# Editing a minibinder against a CipC-like protein

A tryptophan, the only one in the chain, sits on a helix of our target, a CipC-like antibiotic response protein from Aspergillaceae. Its broad indole ring lies within the site that an 89-residue helical minibinder is modelled to cover.

The target sequence: MGFFDDDHENAQHHKEVYQKEGHEGHWSHDAIGGAAAYEAMKAFNDHQAKNGKPQDHAQAKQIAAGLATAAVTHLFETKGLNFIDKEKAEYRAKKDAEAAIDRHYQG

The starting binder: SPPLSKESSELLKIFLPEMRNFFEEGLKEMEDYVEKYRKEGNKKKLKKAEKYYKELKDLLENGNLDDEKVMDRLFDILIEMIKVVKANQ

Co-folded model of the target and the binder:
């Protein structure tokens, strides 16, 4: 069960039924997380303009993750998202922002 | 978010292809909810879900993802759809 279930996430042909039922919660924090990560990437450029380039890749990710968390808070306050799990949205936002930094510095 | 970004940074340009895929997956998810509400006979949710689905699809097909106003609207549509999904039944 466990090892090919992770592999099935990659293949995903019965995703449609099971993930619809559980996916309502997952999709909602993924959508908010993505929005926050987008805002964090915009803010990252402003941060560099004000404070200079990050010293290294790890600091860049740390800055991006912090901006992602702030962006989630801002979205929750401005869009009225009390019905959404904020911690899951923050986790997704940080992961997306960090992934963007990884591509930027490694590509 | 700033209303008038004059510039797509190199970082945003790396991020944007992932965002197109993200919205395409969101569109598939919305289509599934439209089908669900149609089968359930939930006319209120169906009407709203169909509207948001059509708006998102049109923006993805015709909009410029380099435009922050387009991106902001895409995210707003997803957020409004989440509210439809989470509304009392």
């Amino acid at each position: 069960m466990g090892f090919f279930d992770d592999d099935h996430e990659n293949a995903q042909h019965h995703k449609e039924v099971y993930q619809k039922e559980g996916h309502e919660g997952h999709w909602s924090h993924d959508a908010i997380g993505g929005a926050a990560a987008y805002e964090a990437m915009k803010a990252f450029n402003d941060h560099q303009a004000k404070n200079g380039k990050p010293q290294d890749h790890a600091q860049a990710k740390q800055i991006a993750a912090g901006l992602a968390t702030a962006a989630v808070t801002h979205l929750f306050e401005t869009k009225g998202l009390n019905f959404i799990d904020k911690e899951k949205a923050e986790y997704r936002a940080k992961k997306d922002a960090e992934a963007a930094i990884d591509r930027h510095y490694q590509g | 978010s700033p209303p008038l970004s004059k510039e797509s940074s190199e970082l945003l340009k790396i991020f944007l292809p992932e965002m197109r895929n993200f919205f395409e997956e969101g569109l598939k998810e919305m289509e599934d909810y439209v089908e669900k509400y149609r089968k359930e006979g939930n006319k209120k949710k169906l009407k709203k879900a169909e509207k948001y689905y059509k708006e998102l699809k049109d923006l993805l097909e015709n909009g410029n993802l380099d435009d922050e106003k387009v991106m902001d609207r895409l995210f707003d549509i997803l957020i409004e759809m989440i509210k439809v999904v989470k509304a009392n039944q």

That tryptophan is the target's Trp27. The binder approaches it with helices 1 and 3, which also run along the target's Gly34, Ala35 and Tyr38. Each step edits the best binder so far, called the template. All structures and outcomes here come from prediction, so real binding may behave differently.

## I82R

The predicted effect of I82R is strongly negative. In helix 3 of the template, Ile82 nestles among the target's Trp27, Ser28, Ile32 and Phe83. With arginine there, the complex has no reliable placement, so new contacts cannot be read. A long, charged side chain probably fits poorly in these mostly nonpolar surroundings.

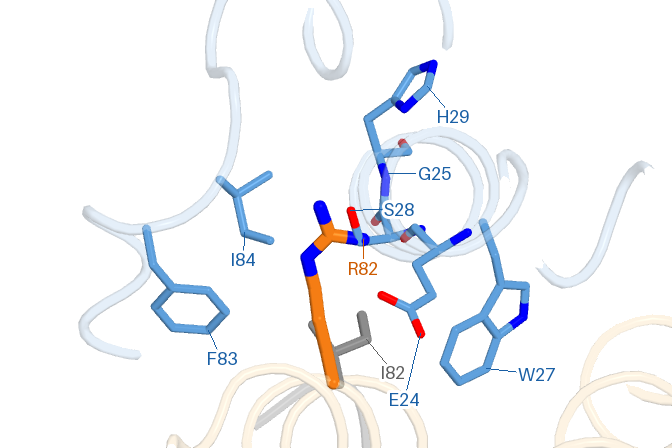
I82R laid onto the template's pose near target Trp27, Ser28 and Phe83, with the old side chain gray, the new one orange and target residues blue. The close-ups each come from a single predicted structure, whose polar contacts are dashed; the text goes by what most predictions agree on, which may be fewer bonds.

## Y33F

With Y33F, the binder is predicted to bind better. This helix 1 ring rests against the target's Glu24 and Trp27 both before and after, so the contacts alone do not explain the gain. Tyrosine's hydroxyl has no hydrogen bond to the target, and removing it may spare the cost of shielding a polar group from water. Phe33 joins the template.

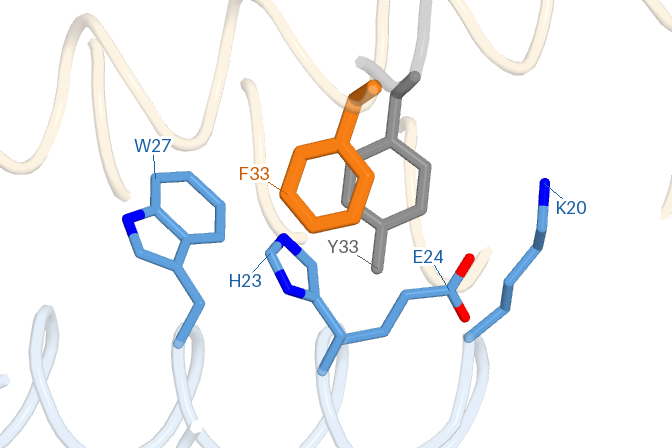
Y33F beside target His23, Glu24 and Trp27.

## D32S and D72N

Together, D32S and D72N have a positive predicted effect. Position 32 in helix 1 has no lasting target contact as either residue. In helix 3, Asp72 forms a salt bridge with the target's Lys42 but also sits near the negative Glu39. Neutral Asn72 hydrogen-bonds to Lys42 without that like-charge encounter. Relief of repulsion is a plausible explanation, though neither edit is tested alone. Both carry forward.

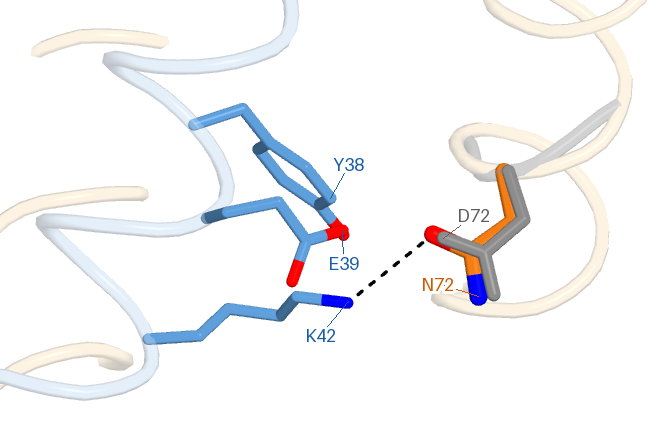
D72N with target Tyr38, Glu39 and Lys42.

## L12M and K36Y

Combining L12M with K36Y leaves predicted binding about the same. Both positions are in helix 1. Leu12 touches the target's Tyr38 and Lys42, while Met12 keeps Tyr38 and trades Lys42 for Met41. Lys36 has no consistent partner in this template, whereas Tyr36 leans on the target's Lys20, as the binder's Phe33 now does too. The extra packing brings no net benefit, and neither edit is kept.

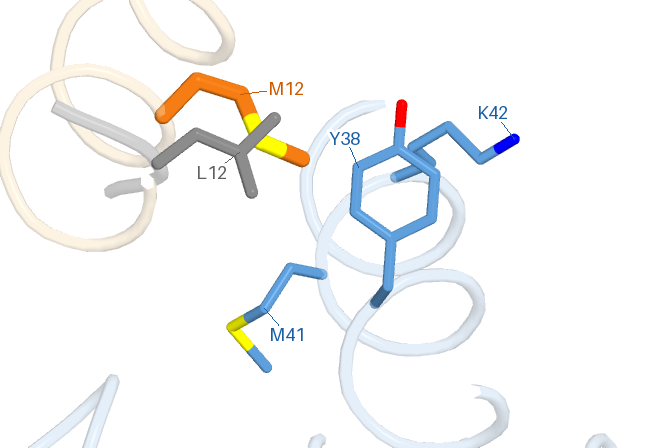
L12M near target Tyr38, Met41 and Lys42.

## I79F and I82M

The variant carrying I79F and I82M in helix 3 is predicted to bind worse. Ile79 touches only the target's Lys79, while the larger Phe79 also reaches Ile32, Ala35, Leu75 and Leu81. Met82 keeps the target's Trp27, Ser28 and Phe83 but exchanges Ile32 for Ala31.

Elsewhere, the binder's Phe22 loses target Gly34, and its Lys86 loses target Ile84. The reshaped side chains may disturb how the helices sit together, offsetting the new contacts. The template stays as it is.

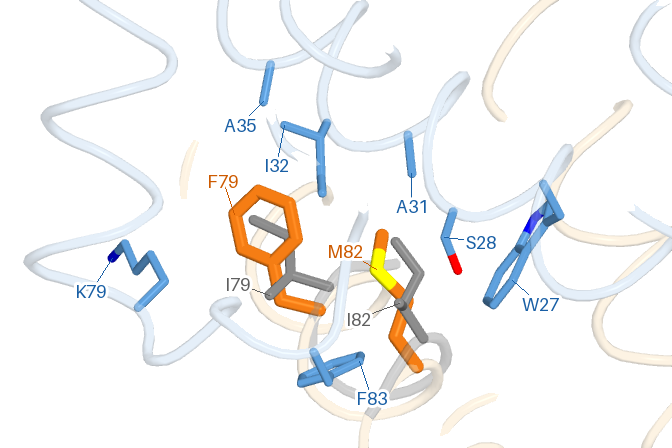
I79F and I82M among target Trp27, Ile32, Ala35, Lys79 and Phe83.

## I14Q and I82M

For I14Q with I82M, the predicted effect is negative and large. Ile14 in helix 1 lies against the target's Arg103 and His104, and Gln14 replaces that packing with a hydrogen bond to His104. Met82 retains the target's Trp27, Ser28 and Ile32 but swaps Phe83 for Ile84. The binder's Ile79 gains target Ile32, while its Leu78 loses Trp27.

Both variants containing Met82 fall behind, suggesting that flexible methionine fits less well than branched isoleucine. Each has a second edit, however, and lost nonpolar contact at position 14 could matter here. Both edits are dropped.

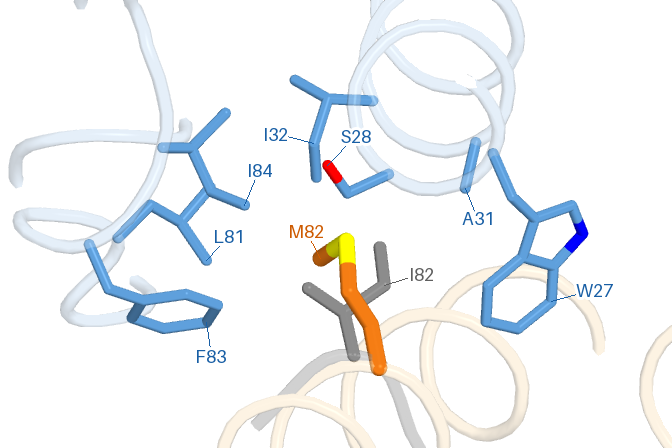
I82M surrounded by target Trp27, Ser28, Ile32, Phe83 and Ile84.

## F75Y

F75Y is predicted to bind far worse. Phe75 in helix 3 lies over the target's Gly34 and Ala35 and against Tyr38. Glycine and alanine leave room for a flat ring to approach the helix closely. Tyr75 preserves all of this and adds a hydrogen bond to the Gly34 backbone, so the contacts do not reveal the problem. Perhaps that bond cannot repay the cost of fitting a hydroxyl into a tight, dry space. Phe75 stays.

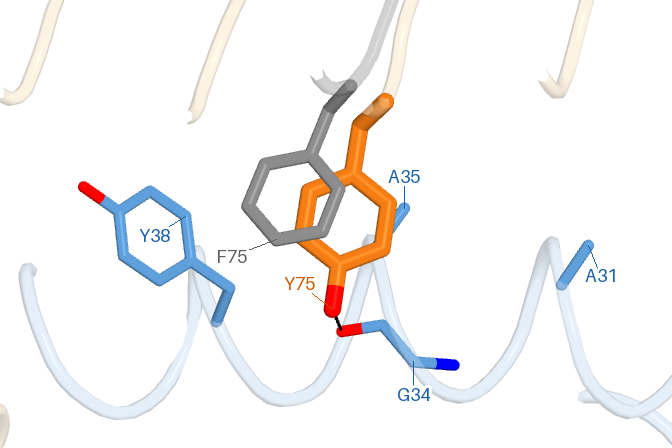
F75Y against target Gly34, Ala35 and Tyr38.

## I14L and K86A

Making I14L and K86A together has a neutral predicted effect. Leu14 keeps the target's His104 but lets go of Arg103. Near the end of helix 3, Lys86 touches the target's Phe83 and Ile84, while the shorter Ala86 reaches only Phe83. The binder's Glu7 gains a salt bridge to target Lys53, and its Leu78 loses Trp27. Neither original side chain appears essential, but the pair is not adopted.

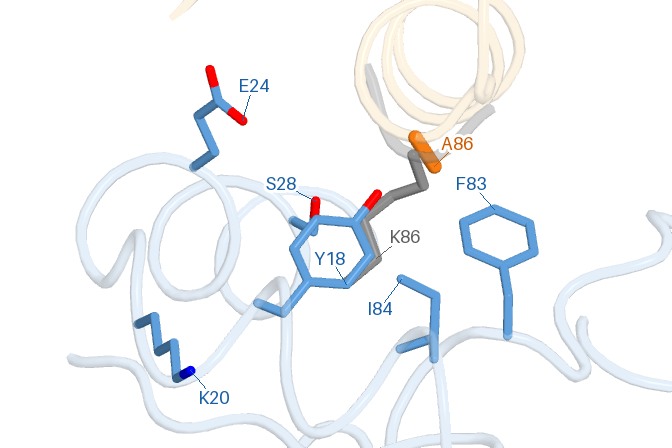
K86A near target Phe83 and Ile84.

## P3L

Predicted binding is essentially unchanged by P3L. Position 3 lies in the binder's opening loop, where neither proline nor leucine holds a contact with the target. The added hydrophobic surface seems to have nothing to work against, and the template keeps proline.

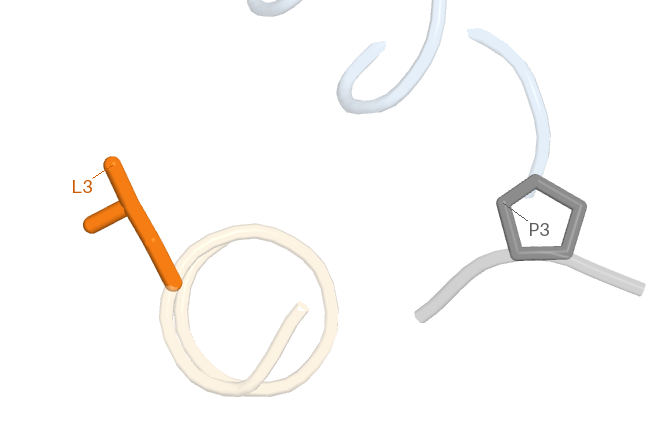
P3L with the old binder laid onto the new pose and no target residue close enough to draw.

## E40D and M81K

The pair E40D and M81K is predicted to bind much worse. Glu40 in helix 1 has no regular target partner, while Met81 in helix 3 presses on the target's Trp27. The variant cannot be placed with confidence. Putting a charge in place of methionine's nonpolar contact is the likelier cause, although aspartate is also less favorable in helices than glutamate. Neither edit carries forward.

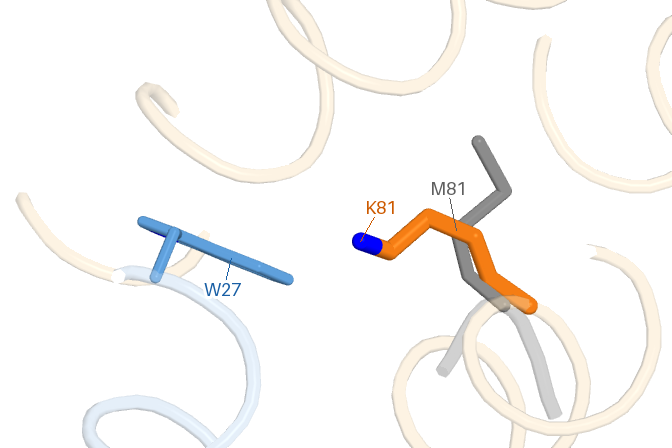
M81K next to target Trp27.

## E7N and M71V

With E7N and M71V, the prediction hardly moves. Position 7 in helix 1 only grazes the target's Asn45 as either residue. In helix 3, Val71 maintains the contact that Met71 makes with target Tyr38. The binder's Met19 also meets Tyr38, and its Leu11 shifts from target Phe44 to Asn45. A smaller nonpolar residue seems acceptable at position 71, but the template is unchanged.

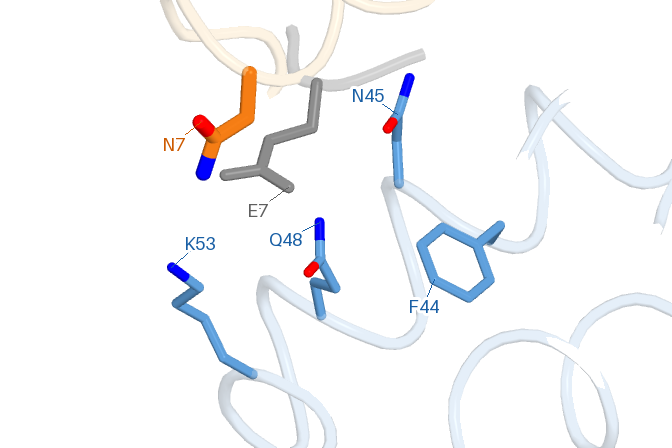
E7N near target Phe44, Asn45, Gln48 and Lys53.

## I14V and K86F

I14V paired with K86F is predicted to bind better. Val14 keeps the target's Arg103 and gives up His104. Phe86 holds on to the target's Phe83 and Ile84, as lysine does, and extends to Glu24 and Ser28. Meanwhile, the binder's Leu78 loses target Trp27, and its Lys83 stops packing against target Phe83.

An aromatic ring covering more of this partly hydrophobic patch is an appealing explanation, but its contribution cannot be separated from that of Val14. Both edits enter the template.

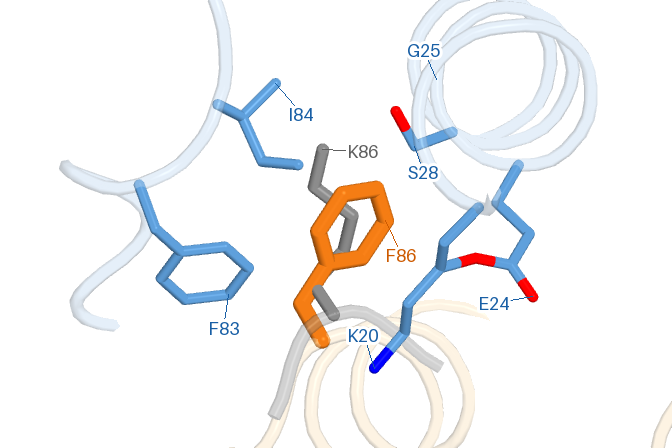
K86F among target Glu24, Ser28, Phe83 and Ile84.

## P3L and A87S

On the new template, P3L plus A87S makes no clear predicted difference. Position 3 again finds no stable partner. Ala87, in the binder's closing loop, just brushes the target's Lys20, and Ser87 has no persistent contact. The binder's Lys83 regains its packing against target Phe83, without an evident payoff. Both edits are set aside.

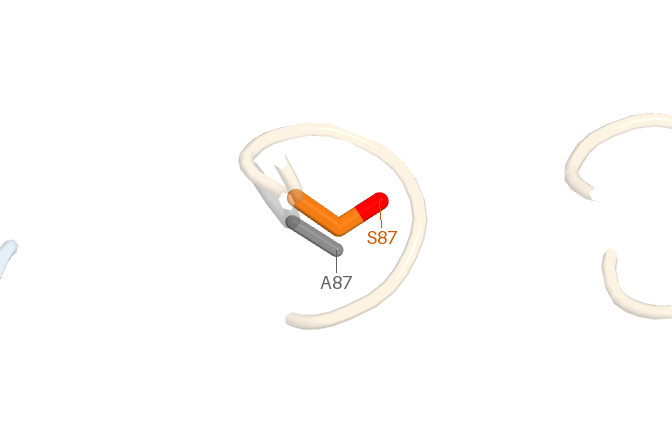
A87S, with no target residue near enough to be shown.

## E7K and L78V

The predicted effect turns out negative for E7K with L78V. In this template, Glu7 hydrogen-bonds to the target's Gln48, whereas Lys7 only skims His104 and Tyr105. In helix 3, Leu78 sits on the target's Ala31, and Val78 touches Trp27 instead. The binder's Lys83 again picks up target Phe83.

The lost hydrogen bond could matter, as could valine's shorter reach and weaker preference for helices. The template keeps Glu7 and Leu78.

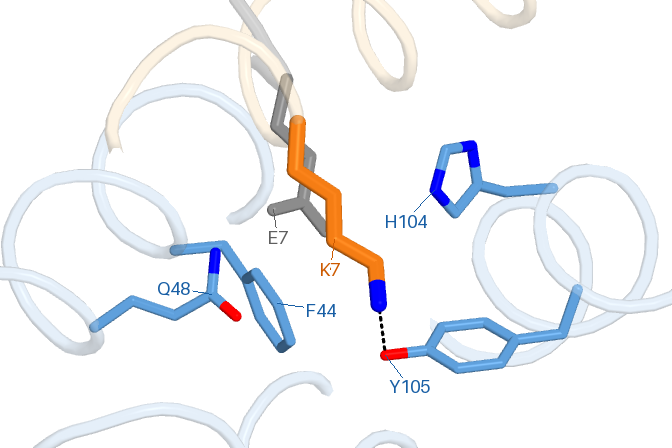
E7K with target Gln48, His104 and Tyr105.

## A87S

On its own, A87S is predicted to bind about as well as the template. The faint touch between Ala87 and the target's Lys20 disappears again. This agrees with the paired result and suggests that the contact contributes little. Alanine remains.

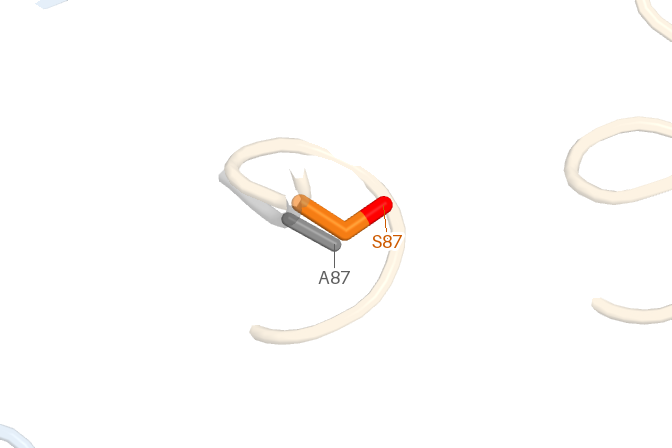
A87S alone, with no target residue within drawing range.

## E29L and K83D

Applying E29L and K83D gives a strongly negative predicted effect. Glu29 in helix 1 hydrogen-bonds to the target's His23 and lies against Trp27. Leu29 touches both but cannot form that bond. In helix 3, Lys83 hydrogen-bonds to the backbone of target Lys79, whereas Asp83 makes only glancing contact with target Leu81 and Phe83.

The binder's Leu78 and Ile79 gain target Trp27 and Ile32 respectively, while its Phe22 loses Ala31. The added packing apparently cannot replace the lost polar links, though either edit could be responsible. Neither is kept.

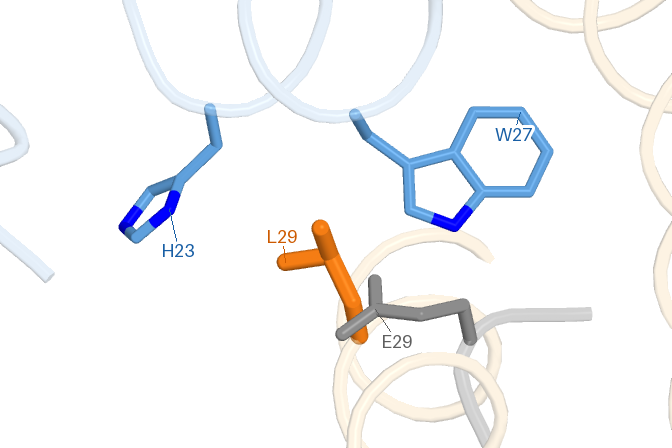
E29L beside target His23 and Trp27.

## The final design and what the target wants

The best design carries I14V, D32S, Y33F, D72N and K86F. It is predicted to bind far better than the starting binder, with a confidently modelled interface.

The final sequence: SPPLSKESSELLKVFLPEMRNFFEEGLKEMESFVEKYRKEGNKKKLKKAEKYYKELKDLLENGNLDDEKVMNRLFDILIEMIKVVFANQ

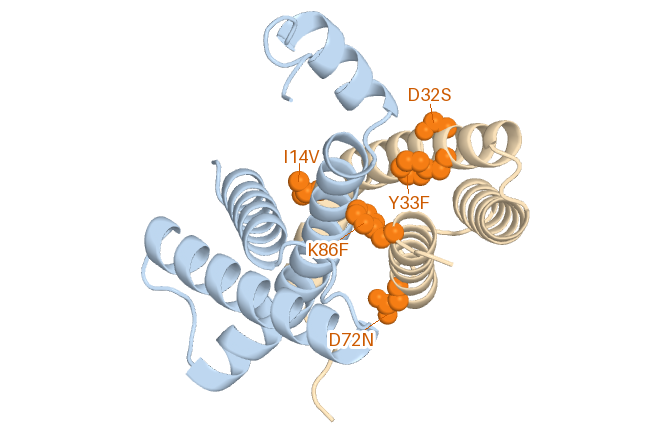
The final complex, with the target pale blue, the binder pale orange and side chains that differ from the start as orange spheres.

The predictions favor nonpolar side chains around the target's Trp27: binder Phe33, Met81 and Ile82, with Leu78 nearby on target Ala31. Binder Phe75 suits the surface at target Gly34, Ala35 and Tyr38. At both binder positions 33 and 75, single edits favor phenylalanine over tyrosine. The best design also places Phe86 against the target's Phe83 and Ile84, and a small nonpolar residue, Val14, against target Arg103.

Around this packing, the predictions favor keeping polar partners, though the evidence comes from paired edits. Binder Glu29 pairs with target His23, binder Lys83 with the backbone of target Lys79, and binder Glu7 with target Gln48. Neutral Asn72 appears to suit the spot between the target's oppositely charged Glu39 and Lys42.

The modelled results argue most directly against arginine at binder position 82 and tyrosine at 75. Lysine at 81, methionine at 82 and phenylalanine at 79 are also suspect, while the edits tried at loop positions 3 and 87 offer little. An added contact is not enough on its own: the predictions favor side chains whose shape and polarity match the surface they cover.